User: The target is an ArsR family transcriptional regulator from Thermodesulfobacteriota, possibly just one domain of it, and the binder is a nanobody.

Target sequence: METLAFFFKALADPTRLRILRCLTHGELCVCDIMAALDMPQSTVSRHLATLRHAGLVAGRRGGKWMYYRLAEQDSHLAGSVAEMLTGPGSPLHDFPEARGDESRLRHHFETKDAAKCD

Starting nanobody: QVQLVESGGGLVQAGGSLRLSCAASGSTGGDDSMGWYRQAPGKERELVAAIDSEGFTDYADSVKGRFTISRDNAKNTVYLQMNSLKPEDTAVYYCNFNRLISVGGRAQGDNYWGKGTPVTVSS

Backbone model:
Amino acid sequence: METLAFFFKALADPTRLRILRCLTHGELCVCDIMAALDMPQSTVSRHLATLRHAGLVAGRRGGKWMYYRLAEQDSHLAGSVAEMLTGPGSPLHDFPEARGDESRLRHHFETKDAAKCD
Amino acid sequence: QVQLVESGGGLVQAGGSLRLSCAASGSTGGDDSMGWYRQAPGKERELVAAIDSEGFTDYADSVKGRFTISRDNAKNTVYLQMNSLKPEDTAVYYCNFNRLISVGGRAQGDNYWGKGTPVTVSS
């Protein structure tokens, strides 16, 4: 019960839900997430650490940059919740914050070389 | 691949109106956004208006209330109605189609641009 409670506590934050919604597009580096949310690196990194510790995201180093993706879940219950929130037809897309985040992410990619965090 | 064909630009007097069209063809669809950017000589390209596949719009502050973007999903065509035109609206207007895609599991932008249509607003 403790691990599952921590999983739900990690979901109970507007910023972390916005990060998860952005990751439905695929793997993003920390600067992509910063641009989408219009938030400083320290804030985004703190929320990503919480999500990673809860098993909701997985990180990897790609050269000198950290990249994040939605994690696969080991339990059927956690997997069902994650699929509902981040799978096809995710309800997170219906929230007003999603429109701003999407627009900023699209504009960020218009001005950025593919896959660069610089 | 997506091809964009723009029309409707030209010369107009201040206070006049123009309507721009942009038709998208090819591998369109999905969660996309279409819109218009403009670039005046010596300035950076700036967003004018955008509309997504669900009809949500975004406008630059400088054009709010004067410009209206609309979209015909059946024709994959976006329209920009420009009213109360000012000399500072003079620029080349570029149609944009964009979507977010995943390549090898990594999220990326997939952007296409029209060739641009000149708009000149004389005083």
């Amino acid at each position: 019960m403790e691990t599952l409670a921590f999983f739900f506590k990690a979901l109970a934050d507007p910023t972390r839900l916005r990060i998860l919604r952005c990751l439905t597009h695929g793997e993003l580096c920390v600067c992509d997430i910063m641009a989408a949310l219009d938030m400083p690196q320290s804030t985004v990194s703190r929320h990503l650490a919480t999500l990673r510790h809860a098993g909701l995201v997985a990180g990897r180093r790609g050269g000198k940059w950290m990249y994040y993706r939605l994690a696969e879940q080991d339990s059927h219950l956690a997997g069902s919740v994650a699929e509902m929130l981040t799978g096809p037809g995710s309800p997170l897309h219906d929230f007003p914050e999603a429109r701003g985040d999407e627009s900023r992410l699209r504009h960020h990619f218009e001005t950025k070389d593919a896959a660069k965090c610089d | 691949q997506v091809q964009l064909v723009e029309s409707g630009g030209g010369l107009v007097q201040a206070g006049g109106s123009l309507r721009l069209s942009c038709a998208a063809s090819g591998s369109t669809g999905g969660d996309d956004s279409m819109g218009w950017y403009r670039q005046a000589p010596g300035k950076e390209r700036e967003l004018v208006a955008a509309i997504d596949s669900e009809g949500f719009t975004d406008y630059a502050d400088s054009v709010k209330g004067r410009f209206t973007i609309s979209r015909d999903n059946a024709k994959n065509t976006v329209y920009l109605q420009m009213n109360s035109l000012k000399p500072e609206d003079t620029a080349v207007y570029y149609c944009n189609f964009n979507r977010l895609i995943s390549v090898g599991g990594r999220a990326q932008g997939d952007n296409y641009w029209g060739k641009g249509t000149p708009v000149t607003v004389s005083s």

Where is the site?

Advisor: It is mostly helical. Numbering sequentially along each chain, the nanobody's Asp52 and Glu54 in CDR2 form salt bridges with target Arg99, and framework Tyr37 hydrogen-bonds to target His107 and Glu110. In CDR3, Leu100 rests against target His25, Leu105, Arg106 and Phe109, while Gly105 and Ala107 form backbone hydrogen bonds with target strand residue Glu27. All structures and outcomes here are computed, not measured.

User: In the first trial, what do nanobody mutations S33D and F56W do to binding?

Advisor: They weaken predicted binding, so the starting nanobody remains the working design. Ser33 in CDR1 lies against target Arg106, and Phe56 in CDR2 against target Arg99. Aspartate and tryptophan can both suit arginine, but the variant has no reliable pose to show which causes trouble.

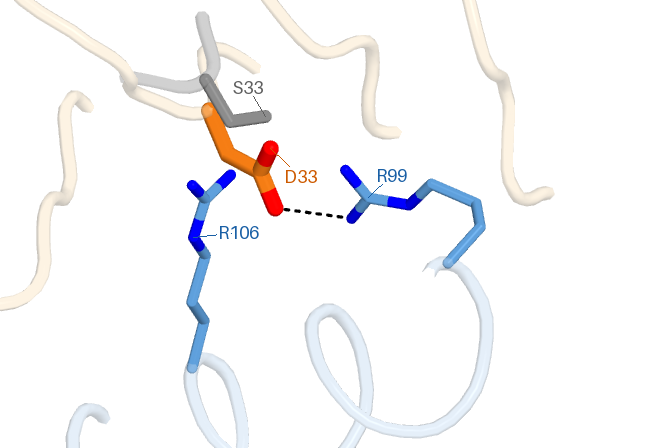
S33D near target Arg99 and Arg106, with the old side chain gray, the new one orange and target residues blue. Each close-up shows one of several predicted models, with close polar atoms joined by dashes; only those that persist from model to model count as bonds in the text.

User: Compared with the working design, does the D32H, D52L, R106S version bind better?

Advisor: No, predicted binding declines, and its placement is uncertain. Asp32 only grazes target Arg106, and the nanobody's own Arg106 leans on target Tyr67. Leucine cannot keep Asp52's salt bridge to target Arg99, a plausible but unisolated cost.

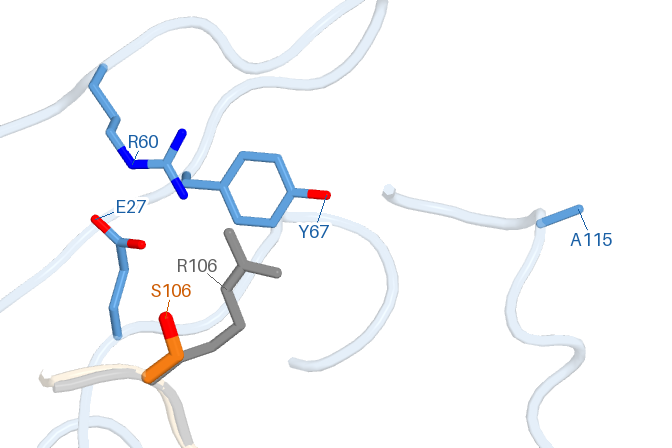
R106S with target Glu27, Arg60 and Tyr67.

User: Is the D58E variant an improvement?

Advisor: Yes, a predicted improvement, and it becomes the working design. Asp58 in CDR2 hardly reaches target Ser103, whereas Glu58 hydrogen-bonds to it. The extra methylene probably brings the same charge within reach. Nanobody Asn111 also gains contact with target Glu110.

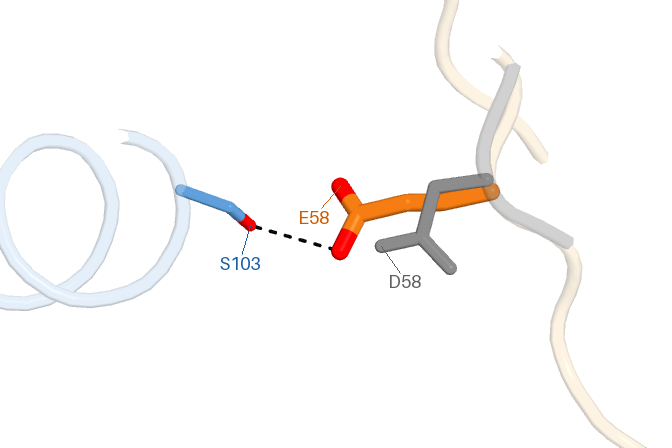
D58E with target Ser103.

User: What do D52G, A107S and N111S do together?

Advisor: They weaken predicted binding and leave no dependable pose. In the working design, Asp52 brushes target Arg106, Asn111 meets target Glu110, and Ala107 nestles against target His25, Gly26 and Leu28. A hydroxyl may suit that niche poorly, though either other mutation could be responsible.

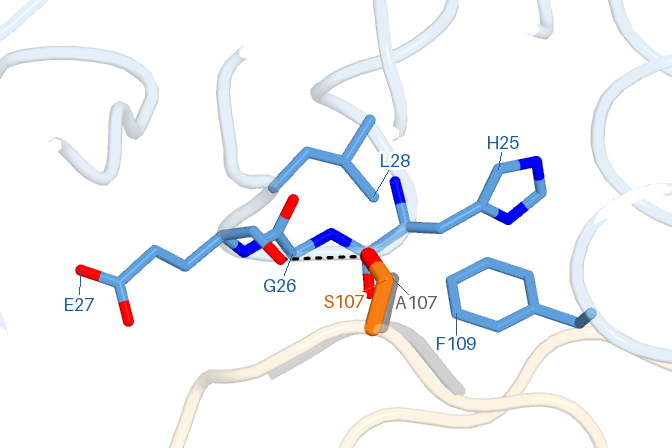
A107S with target His25, Gly26, Glu27, Leu28 and Phe109.

User: Does the E58H, G109F, N111A version improve on the working design?

Advisor: No, predicted binding declines sharply, with no trustworthy pose. The mutations replace the glutamate bonded to target Ser103, put a large ring where glycine skims target Phe109, and shorten the side chain against target Glu110. Their effects cannot be separated.

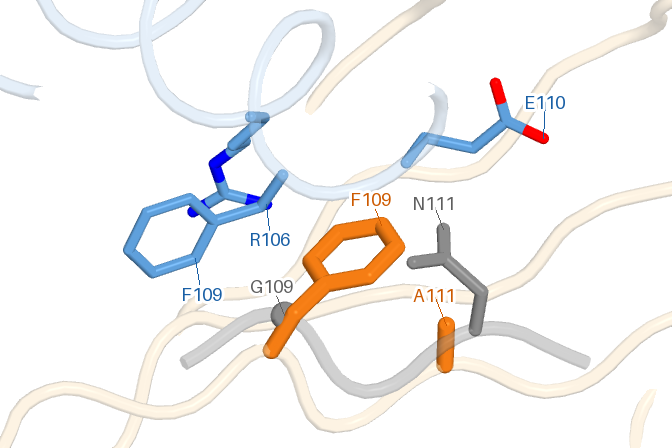
G109F and N111A with target Arg106, Phe109 and Glu110.

User: Is A107Y an improvement?

Advisor: No, it is a large predicted regression, and the complex is no longer modelled with confidence. Ala107 fits against target His25, Gly26 and Leu28 while its backbone bonds to target Glu27. Tyrosine is probably too big to permit that close approach.

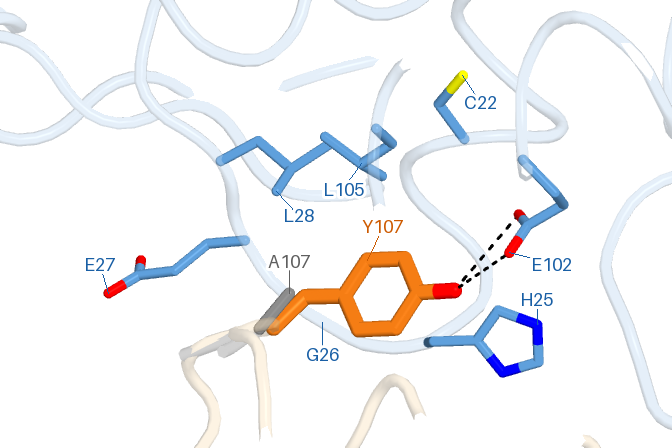
A107Y with target residues including His25, Gly26, Glu27 and Leu28.

User: What does A107P do to binding?

Advisor: It weakens predicted binding. Proline keeps alanine's contacts with target His25, Gly26 and Leu28 and adds Phe109, but the backbone hydrogen bond to target Glu27 disappears. Proline has no amide hydrogen to donate, so the lost bond likely outweighs the added packing.

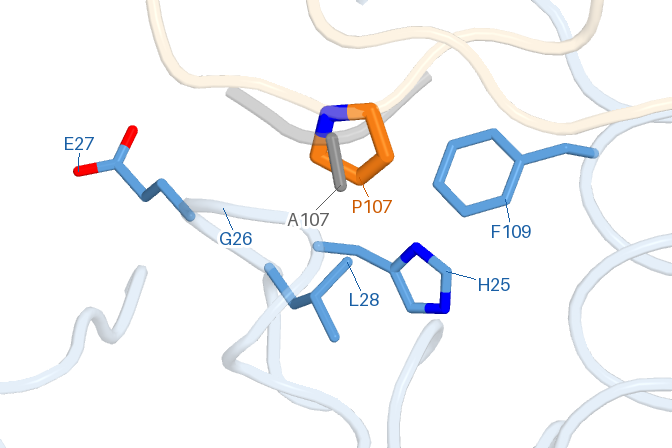
A107P with target His25, Gly26, Glu27, Leu28 and Phe109.

User: Does the E58R, G105Y, G109N version bind better?

Advisor: No, predicted binding falls steeply, and no convincing pose emerges. Arginine reverses the charge beside target Ser103. The other mutations replace CDR3 glycines, including the one bonded to target Glu27, and may restrict the loop's shape. Any of them could contribute.

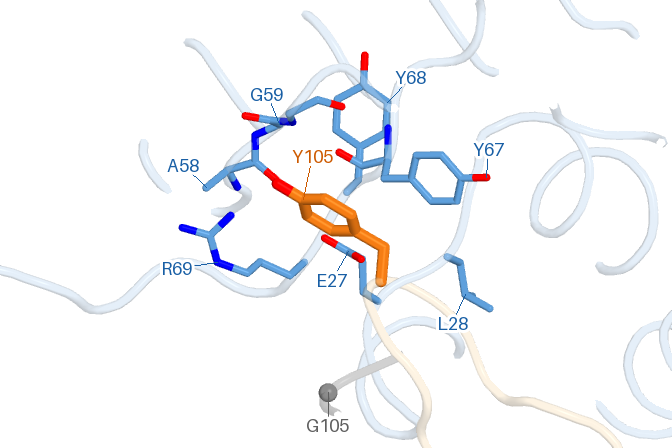
G105Y laid onto the earlier design's pose, with target residues including Glu27, Arg60 and Tyr67.

User: Does N111H represent an improvement?

Advisor: No, predicted binding is neither better nor worse, so Asn111 stays. Histidine lies against target Glu110 as asparagine does, suggesting either polar side chain serves. New hydrogen bonds from nanobody Asn96 to target Glu110 and nanobody Arg106 to target Tyr67 bring no net gain.

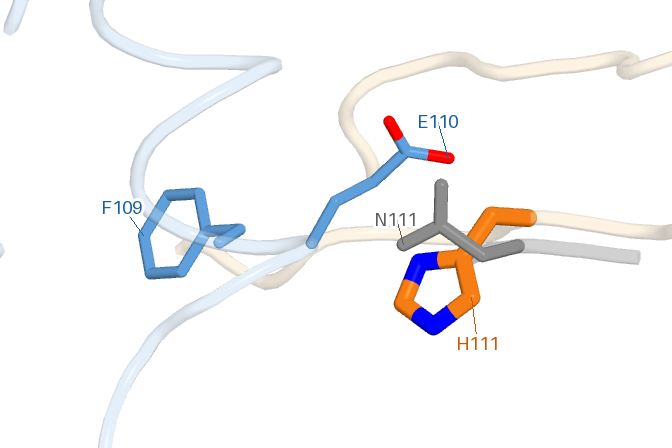
N111H with target Phe109 and Glu110.

User: What do N98T and L100I do to binding?

Advisor: They strengthen predicted binding, and both enter the working design. The partners are unchanged: Thr98 meets target Arg106, and Ile100 meets target His25, Leu105, Arg106 and Phe109. Both new residues are beta-branched and might steady CDR3 or fit more snugly, but the contacts do not explain the gain.

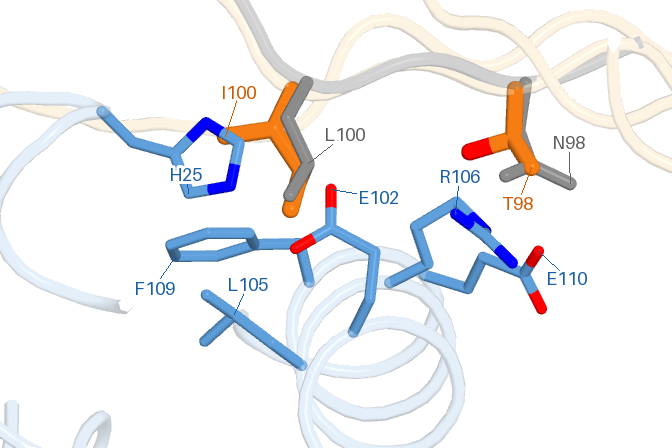
L100I and N98T with target residues including His25, Leu105, Arg106 and Phe109.

User: Does the E54D, N96L, R106K version improve on that?

Advisor: Yes, predicted binding improves, and all three carry forward. Leu96 settles against target Glu110, which asparagine scarcely touches. Lys106 keeps the contact with target Tyr67 without arginine's closeness to the similarly charged target Arg60. Asp54, however, loses glutamate's salt bridge to target Arg99 in this model.

Elsewhere, nanobody Ser33 gains a hydrogen bond to target Arg106, and Glu58 gains one to target His107. Better packing and less repulsion may both help, but no mutation earns individual credit.

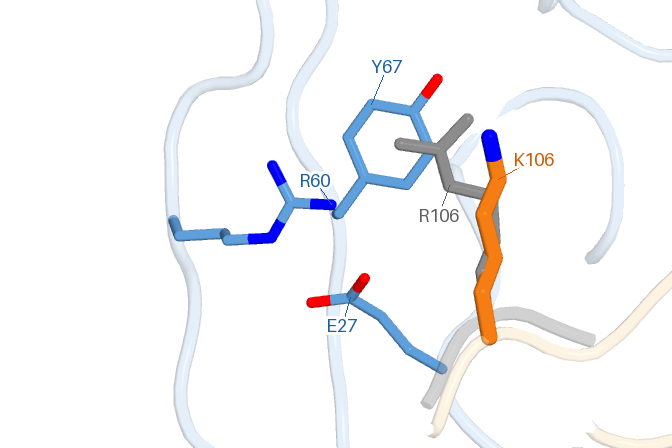
R106K with target Glu27, Arg60 and Tyr67.

User: Is F56Y an improvement?

Advisor: No, predicted binding is about level, and Phe56 stays. Either ring lies against target Arg99, and the added hydroxyl finds no evident partner.

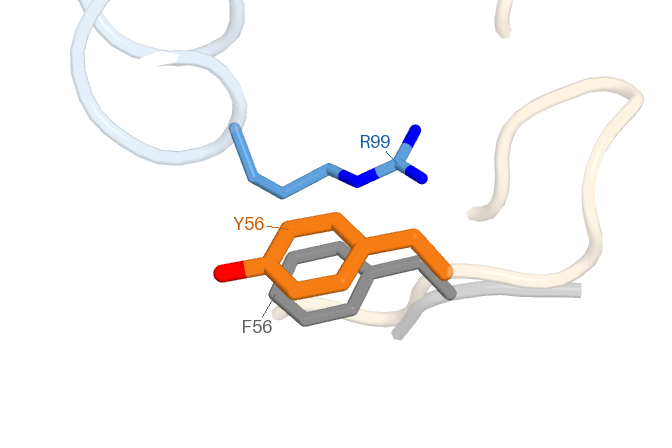
F56Y with target Arg99.

User: What do F56I and G105N do?

Advisor: They weaken predicted binding. Ile56 still touches target Arg99, and Asn105 retains the backbone bond to target Glu27. However, nanobody Lys106 leaves target Tyr67 for Glu27, approaching the positive Arg60, and Ser33 loses its hydrogen bond to target Arg106. Losing either the flat ring or glycine's flexibility might cause this.

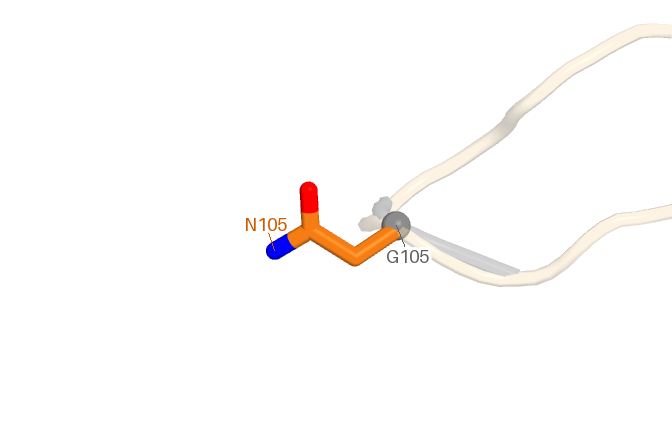
G105N, with no target residue close enough to be drawn.

User: Does the E58Q, K106S version bind better?

Advisor: No, predicted binding declines greatly. Glu58 by now hydrogen-bonds to target Ser103 and His107 and forms a salt bridge with target Arg106; neutral glutamine keeps only the Ser103 bond. Nanobody Ser106 gives up lysine's contact with target Tyr67 and merely grazes Glu27.

Nanobody Tyr37 gains a bond to target His107, but Leu47 loses contact there and Ser33 loses its hydrogen bond. The missing negative charge is a likely cause, though it is not tested alone.

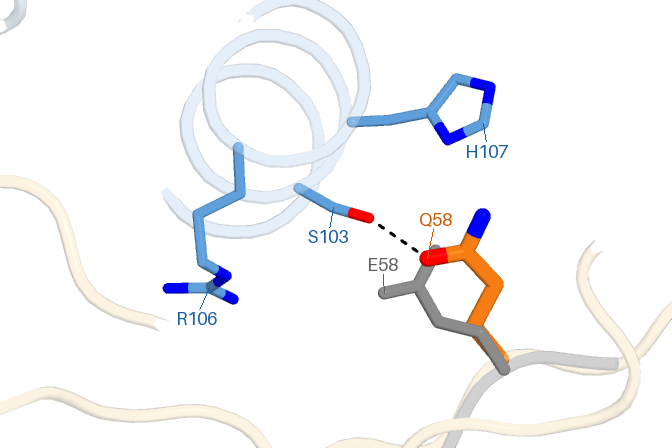
E58Q with target Ser103, Arg106 and His107.

User: Is Q108Y an improvement?

Advisor: No, it is a predicted regression. Glutamine and tyrosine both make only glancing contact with target Phe109. Nanobody Lys106 comes nearer target Glu27 and the like-charged Arg60, so the cost may arise indirectly from a shift in CDR3.

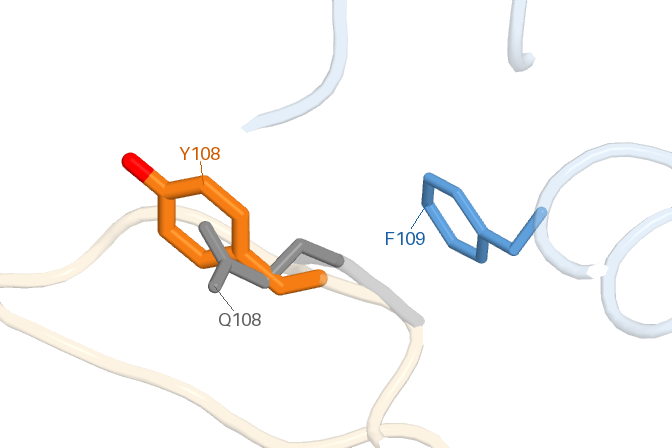
Q108Y with target Phe109.

User: What do S33T, L96F and I100S do to binding?

Advisor: They greatly weaken predicted binding, leaving the pose unresolved. Threonine adds bulk beside target Arg106, and phenylalanine does so beside target Glu110. Serine removes the hydrophobic side chain spanning target His25, Leu105, Arg106 and Phe109. That looks costly, but crowding could also contribute.

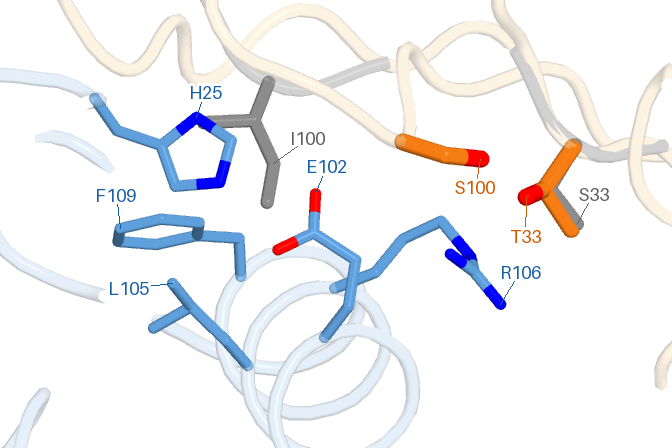
I100S and S33T laid onto the earlier design's pose, with target residues including His25, Leu105, Arg106 and Phe109.

User: Does the S33A, T57P version improve on the working design?

Advisor: Yes, predicted binding improves, and both mutations are kept. Ala33 still rests on target Arg106 without serine's hydrogen bond, so that bond appears dispensable. Position 57 has no lasting target contact before or after, though proline might stiffen CDR2. Nanobody Thr98 gains a hydrogen bond to target Glu110. Which mutation helps remains unclear.

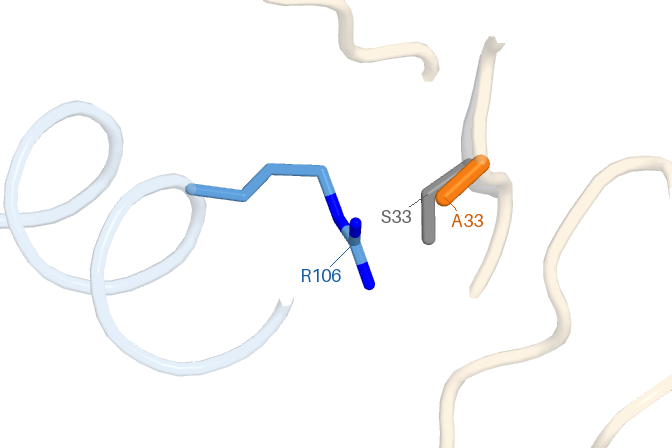
S33A with target Arg106.

User: Is T98R an improvement?

Advisor: No, it is a large predicted regression with no credible pose. Thr98 sits against target Glu110 and hydrogen-bonds to it. Arginine could in principle pair with that glutamate, but it is probably too long here and brings positive charge near target Arg106.

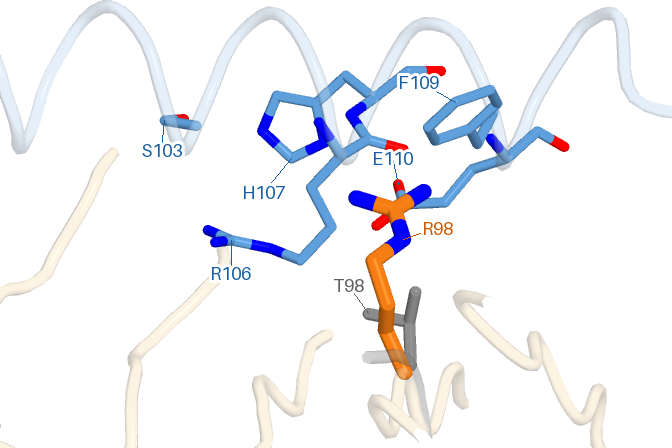
T98R laid onto the earlier design's pose, with target residues including Arg106, His107 and Glu110.

User: Which design is best overall?

Advisor: The one carrying S33A, E54D, T57P, D58E, N96L, N98T, L100I and R106K. It is predicted to bind far better than the start, with a confidently modelled interface.

Final nanobody: QVQLVESGGGLVQAGGSLRLSCAASGSTGGDDAMGWYRQAPGKERELVAAIDSDGFPEYADSVKGRFTISRDNAKNTVYLQMNSLKPEDTAVYYCLFTRIISVGGKAQGDNYWGKGTPVTVSS

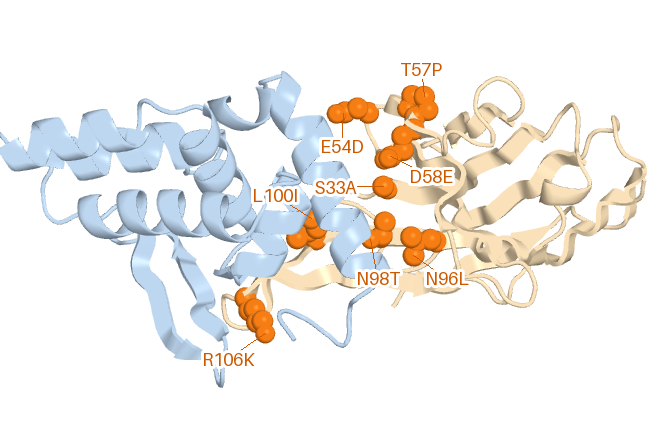
The whole final complex, with the target pale blue, the nanobody pale orange and side chains that differ from the start as orange spheres.

User: What does this target want from a binder?

Advisor: The predictions favor acidic CDR2 residues facing the target's arginines. Glu58 has the clearest support, and reaches target Ser103, Arg106 and His107. Asp52 and Asp54 both form salt bridges with target Arg99 in the final model, where Phe56 also lies; tyrosine does about as well at 56.

They also favor compact packing: nanobody Ala33 against target Arg106, and hydrophobic Ile100 against target His25, Leu105, Arg106 and Phe109. Target Glu110 takes hydrogen bonds from nanobody Tyr37 and Thr98, with Leu96, Asn111 and Trp113 around it. At the target's strand, nanobody Gly105 and small Ala107 pair with the Glu27 backbone, while Lys106 rests on target Tyr67.

On the nanobody, the single mutations argue against tyrosine or proline at 107, arginine at 98 and tyrosine at 108. Less certainly, the combined ones argue against removing the negative charge at 52 or 58, replacing Gly105 or Gly109, or shrinking position 100 or 106 to serine.